# Designing a nanobody against a Copia-like N-terminal domain protein

The target is a retrotransposon Copia-like N-terminal domain-containing protein from the NPAAA clade.

Target sequence: MTRNANAGAIAPPAPPPQDPSQIPENIYYVHPFDGPSSVSVSPVLTHSNYHDWARSMRRALGAKNKFDFVDGTIPVPIPFDPSYKAWSRCNMLVHSWIMNSVKESIAQSIIYLYYSF

Starting nanobody, numbered sequentially along the chain: QVQLQESGGGSVQAGGSLRLSCVASGSISLRIGADWYRQAPGKQRELVAGIFGGSFTLYGDFVKGRFTISRDNAKNTVYLQMDSLKPEDTAVYYCAALAEGRGGDDIDYWGHGTQVTVSS

Modelled complex:
Amino acid sequence: MTRNANAGAIAPPAPPPQDPSQIPENIYYVHPFDGPSSVSVSPVLTHSNYHDWARSMRRALGAKNKFDFVDGTIPVPIPFDPSYKAWSRCNMLVHSWIMNSVKESIAQSIIYLYYSF
Amino acid sequence: QVQLQESGGGSVQAGGSLRLSCVASGSISLRIGADWYRQAPGKQRELVAGIFGGSFTLYGDFVKGRFTISRDNAKNTVYLQMDSLKPEDTAVYYCAALAEGRGGDDIDYWGHGTQVTVSS
Repeated sequence: MTRNANAGAIAPPAPPPQDPSQIPENIYYVHPFDGPSSVSVSPVLTHSNYHDWARSMRRALGAKNKFDFVDGTIPVPIPFDPSYKAWSRCNMLVHSWIMNSVKESIAQSIIYLYYSF
Repeated sequence: QVQLQESGGGSVQAGGSLRLSCVASGSISLRIGADWYRQAPGKQRELVAGIFGGSFTLYGDFVKGRFTISRDNAKNTVYLQMDSLKPEDTAVYYCAALAEGRGGDDIDYWGHGTQVTVSS
């Protein structure tokens, strides 16, 4: 077996890493116009409207392709994984959108669940 | 055909525990939302606990940390663990779910209820 004449050649430098959230097909993509205030659902969540609220919130998150961050199907990357920052940004956006949509009196339980992980 | 089937109700003395189960038929996914309501005679139905997706939970104020909702996607089942039961918890407990229907909109499903009786 002859060794390839290029086996000792140094590969070209890798291109700079891309931020996964800038690639439109990526699960971490965030549209440039989206931010913490860009989604809310009315009327806000109370103890009396859970199903209507959940339907509306699921529709809003689905339209942004972000419901998977709530339903547990996207694994949390380890902190040193290159995608961790992109995941964290998406998670914080979804959390903000849900928090925009809840009555203040119940917001503390939601904050505890998301921030205490 | 029953789309949500509750089980685990019964009689227990005050301070006791019960675990309610709600199994959804295989065509109904619990991944969007699942919840428990209760209704005592002469009272309005009230939310006991809800889970939206996998990470968001909400409890009625009367629960005060005594009950826990959980979901097992592999078994298509939602649970309500009820600890430190009081006579005031006596009611019919209903499972409910929000699941994707035909045509892409989400629709409500309700179980038939299971009786919980807590004696002093």

All structures and binding outcomes here are computer predictions, with nothing measured in the lab.

Mutant 1. I51V shortens a CDR2 residue whose backbone hydrogen-bonds to target Y50. Predicted affinity holds steady, and the starting design remains the current lead. Valine keeps the same bond, which probably depends little on the side chain.

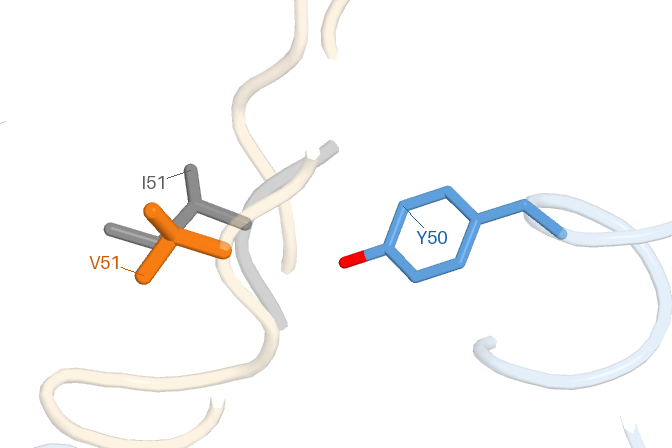
I51V beside target Y50, with the old side chain in gray, the new one in orange and the target in blue. Throughout, dashed lines are the polar contacts of just the one model drawn; the text counts only contacts that most of the models share.

Mutant 2. R31K swaps one positive residue for another in CDR1, where the arginine grazes target F67 and D71. The mutation is predicted to be tolerated and is not kept. Lysine rests against D71 and forms a salt bridge with it, but this brings no apparent benefit.

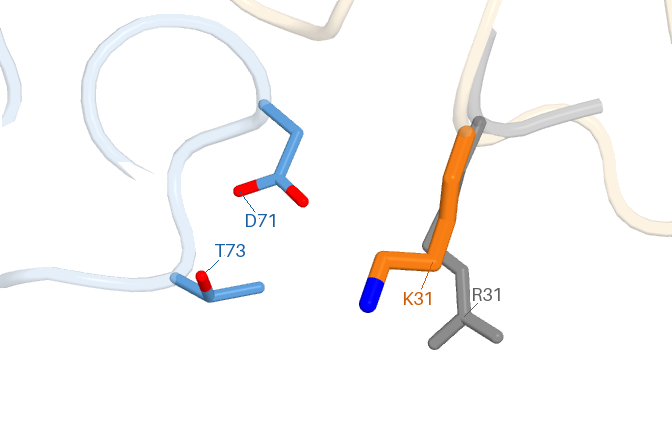
R31K near target D71 and T73.

Mutant 3. G53Y puts a large ring on a CDR2 glycine that lightly brushes target F67, V70 and D71. This mutant is a poorer predicted binder. Tyrosine contacts target A54, M57, F67 and V70 and hydrogen-bonds to the backbone of A54 and R58. However, binder F52 loses its hold on A54 and its backbone bond to Y50, so the ring seems to crowd a useful neighbor.

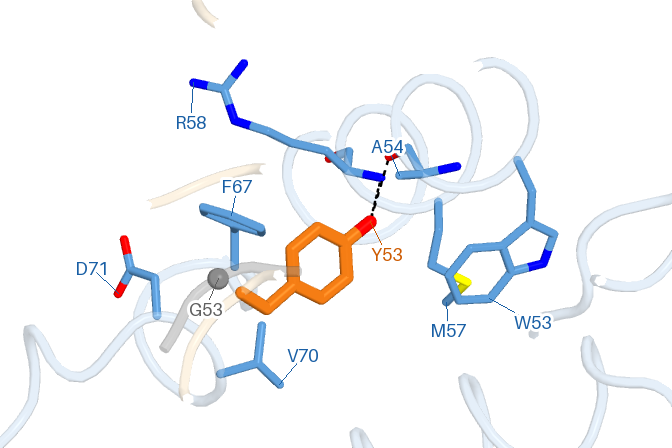
G53Y among target A54, M57, R58, F67 and V70.

Mutant 4. G53D places a negative charge at the same spot, next to target F67, V70 and D71. Predicted affinity falls sharply, and no reliable binding arrangement emerges. A charge between greasy residues and an aspartate may be costly. With tyrosine also faring worse, this position likely favors glycine's small size or flexibility.

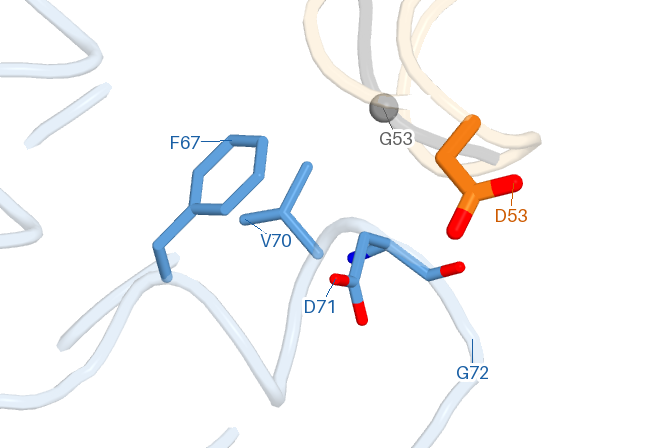
G53D laid onto the earlier design's pose, near target F67, V70, D71 and G72.

Mutant 5. F56R replaces a CDR2 ring that nestles against target L45, W53, I98 and I110. The mutation is predicted to be severely damaging, leaving the nanobody's placement uncertain. A plausible reading is that this version of the binder relies heavily on the ring's hydrophobic contacts to stay seated.

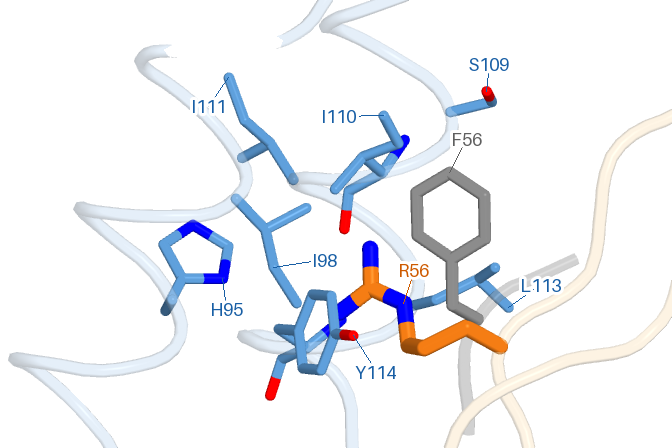
F56R laid onto the earlier design's pose, near target H95, I98, I110 and I111.

Mutant 6. S55R lengthens a CDR2 serine that hydrogen-bonds to the backbone of target V70. Predicted affinity rises, and this mutant becomes the current lead. Arginine lies along target V70, Y112 and S116 and hydrogen-bonds to N91, Y112 and the backbone of F69 and L113. Its own backbone pairs with V70 and L113. Long reach and a tip rich in hydrogen-bond donors probably let it tie the V70 region to the target's C-terminal stretch.

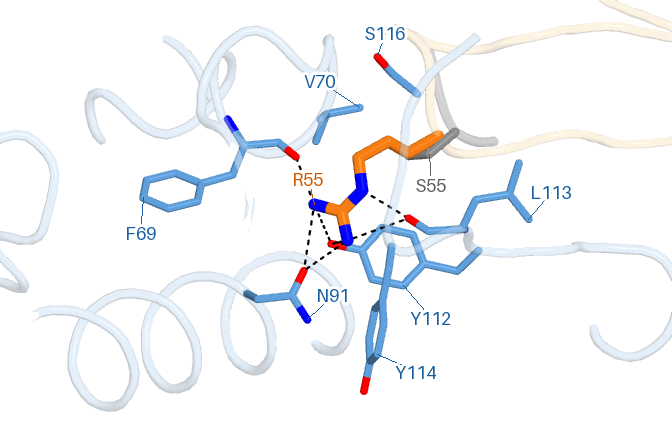
S55R among target F69, V70, N91, Y112, L113 and S116.

Mutant 7. G54R adds an arginine next door, where the glycine makes backbone hydrogen bonds with target V70 and F117. Predicted binding is essentially unchanged, so glycine stays. The new residue keeps the V70 bond, touches target D71, G72 and F117, and hydrogen-bonds to the F117 backbone. Binder R55 meanwhile trades its Y112 bond for one to the Y114 backbone, suggesting a reshuffle with little net value.

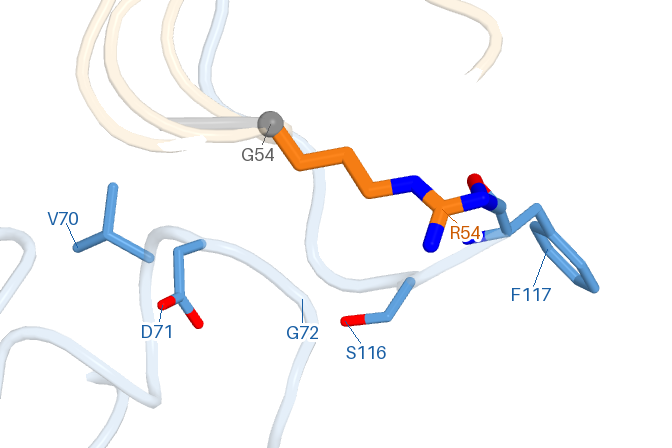
G54R near target V70, D71, G72 and F117.

Mutant 8. F52W enlarges a CDR2 ring surrounded by target Y50, W53, A54, M57, R58, L61, F67 and V70. The result is neither a better nor a poorer predicted binder, and it is set aside. Tryptophan keeps most of these partners but gives up L61 and Y50, while binder D35 and L58 pick up contacts with Y50. The pocket appears to accept either aromatic without rewarding extra size.

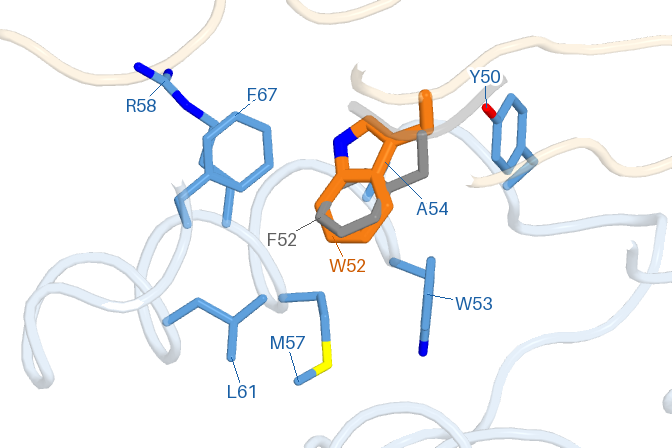
F52W among target Y50, W53, A54, M57, L61 and F67.

Mutant 9. G33L gives a side chain to a CDR1 glycine that only skims target Y50. It is predicted to improve binding and joins S55R in the current lead. Leucine settles against target Y50, H51 and A54, and the backbone bond to Y50 made by binder I51 gives way to one from binder G50. The likely benefit is that leucine fills a gap against this helix with nonpolar surface.

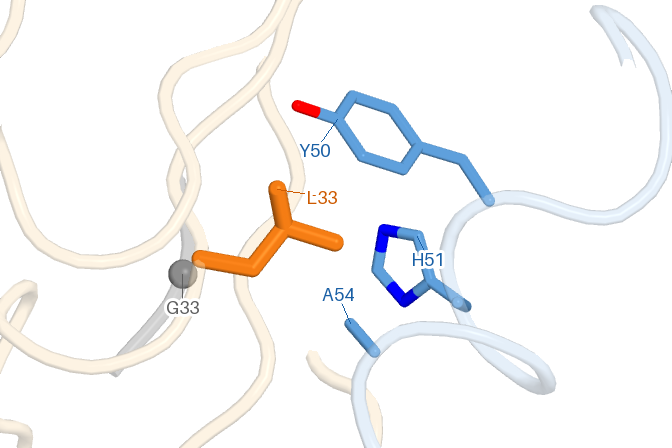
G33L against target Y50, H51 and A54.

Mutant 10. A96Y enlarges a CDR3 alanine in faint contact with target H51. The mutation is predicted to impair binding and is dropped. Tyrosine presses on H51, and binder Y37 gains a hydrogen bond to it, but binder D35 loses both its bond and its packing there. The ring probably displaces a better partner for the histidine.

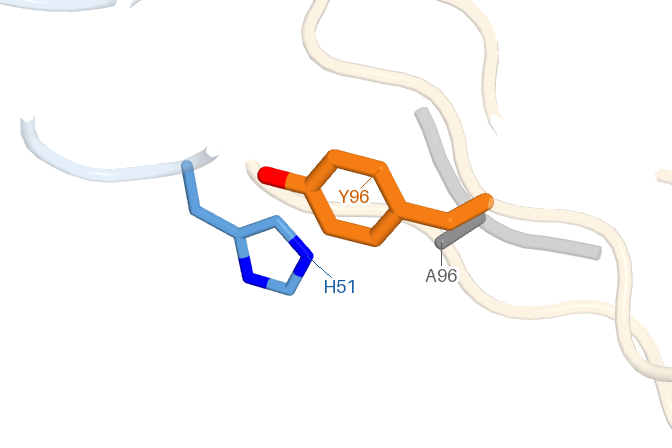
A96Y beside target H51.

Mutant 11. F56R returns on the current lead, where the phenylalanine sits against target I98, I110 and Y112. This time it is predicted to be tolerated, though it is not adopted. Arginine keeps those contacts and hydrogen-bonds to target H95, while binder G50 and F52 lose their backbone bonds to Y50. The support added since mutant 5 may make the ring less essential, but S55R and G33L both arrived in between, so neither can be singled out.

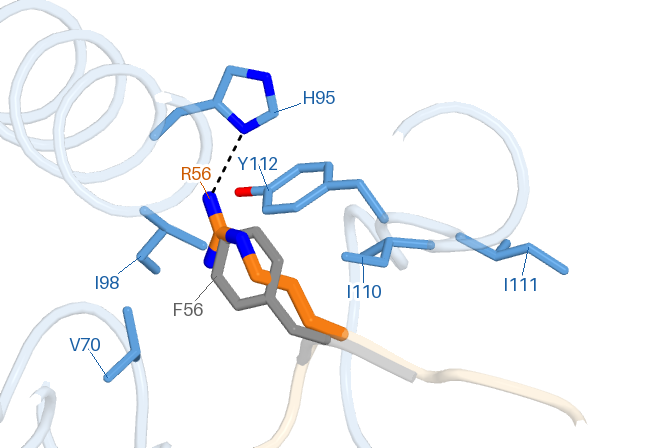
F56R among target H95, I98, I110 and Y112.

Mutant 12. T57L replaces a CDR2 threonine that hydrogen-bonds to the backbone of target I111 through both its backbone and its hydroxyl. The mutant is a better predicted binder and takes over as the current lead. Leucine retains the backbone pairing and reaches target L113 and F117, while binder I51 also closes onto F117. This small hydrophobic cluster is evidently worth more than the lost hydroxyl bond, at least as modelled.

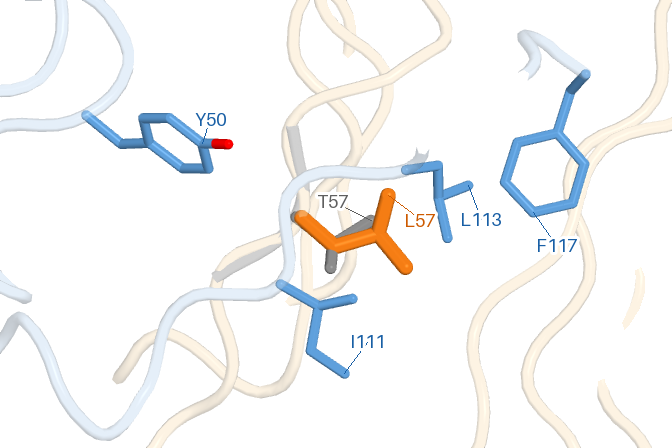
T57L near target I111, L113 and F117.

Mutant 13. A96I tries a branched side chain at the alanine just within reach of target H51. Predicted affinity stays level, and alanine remains. Isoleucine contacts H51 without dislodging binder D35, which may be why it fares better than tyrosine. As with tyrosine, though, binder L47 loses touch with target H47.

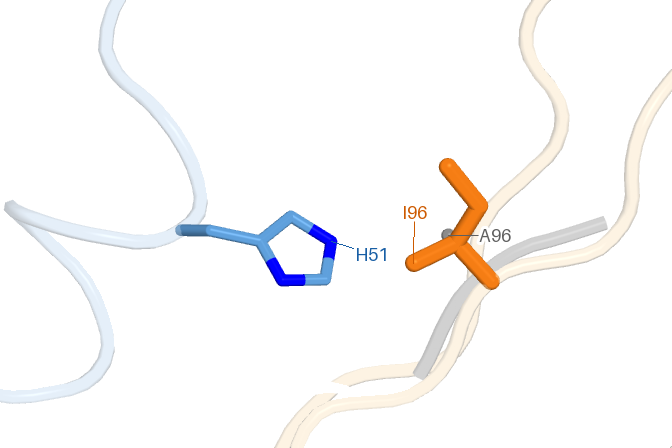
A96I beside target H51.

Mutant 14. L58E puts a charge on a CDR2 leucine lying against target L45, H47, Y50, I106 and S109. Predicted affinity falls, so leucine stays. Glutamate hydrogen-bonds to H47 and S109 but lets go of L45 and Y50, and binder F52 also loses its contacts with Y50. The polar bonds apparently cannot repay the lost hydrophobic packing.

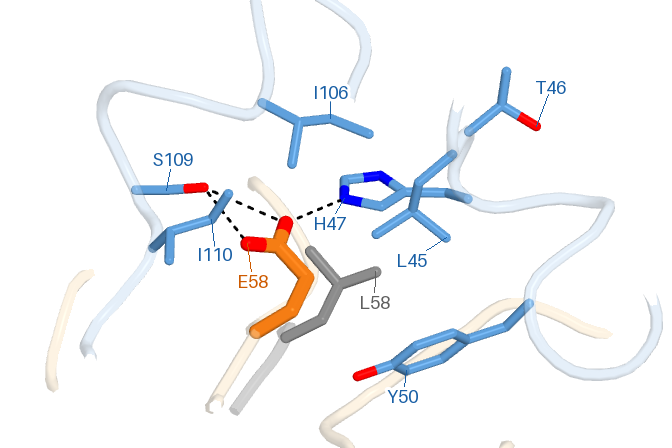
L58E among target L45, H47, Y50, I106 and S109.

Mutant 15. R102G removes a CDR3 side chain that has no lasting contact with the target. The mutation is predicted to be neutral and is not carried forward. Glycine makes no steady contact either, as expected for a position away from the interface.

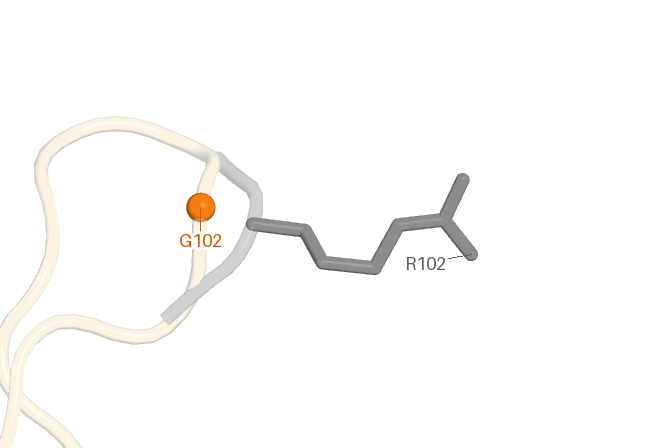
R102G, with no target residue close enough to be drawn.

Mutant 16. A97V slightly enlarges another CDR3 alanine at the fringe of target H51. Predicted binding hardly moves, and the current lead stands. Valine still only brushes the histidine. Binder R31 gains contact with target F67 and a salt bridge to D68, without any apparent payoff.

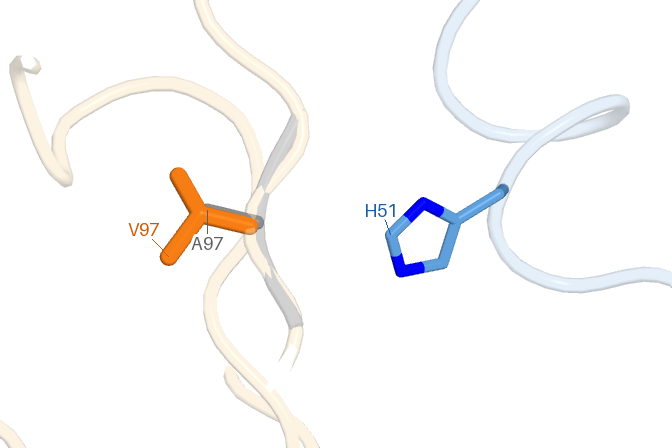
A97V near target H51.

The best design is mutant 12, which carries G33L, S55R and T57L. It is a far better predicted binder than the starting nanobody, and its interface is modelled with confidence.

Final sequence: QVQLQESGGGSVQAGGSLRLSCVASGSISLRILADWYRQAPGKQRELVAGIFGGRFLLYGDFVKGRFTISRDNAKNTVYLQMDSLKPEDTAVYYCAALAEGRGGDDIDYWGHGTQVTVSS

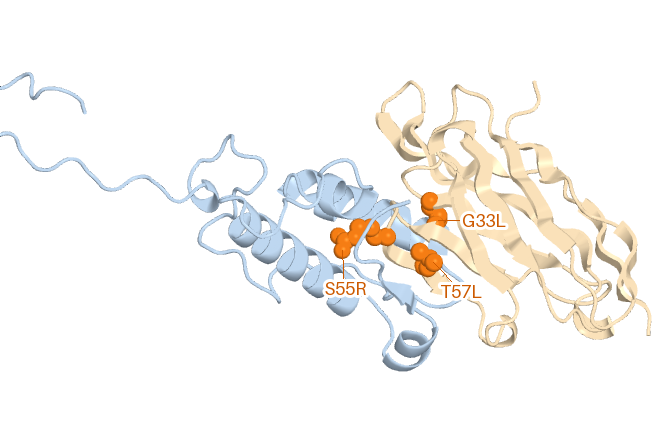
The final complex, with the target in pale blue, the binder in pale orange and the changed side chains as orange spheres.

The predictions favor a binder whose CDR2 carries much of the interface. It needs an aromatic at 52 for the pocket around target W53, M57 and F67, and a long hydrogen-bond donor such as arginine at 55 to reach N91 and the F69 and L113 backbone. Leucine suits 57, against target L113 and F117, and 58, against L45, Y50 and I106. Phenylalanine is the safer choice at 56, since arginine is tolerated there only in an improved design.

Outside CDR2, the predictions favor leucine at binder position 33 to cover target Y50, H51 and A54, with binder D35 left free to bond to H51. Throughout the CDR3 of the final design, the charged contacts come from acidic residues: E100 and D106 pair with target R58, and D108 with target R55, though none was tested by mutation. The changes to avoid are tyrosine or aspartate at binder position 53, a bulky ring at 96 and a negative charge at 58.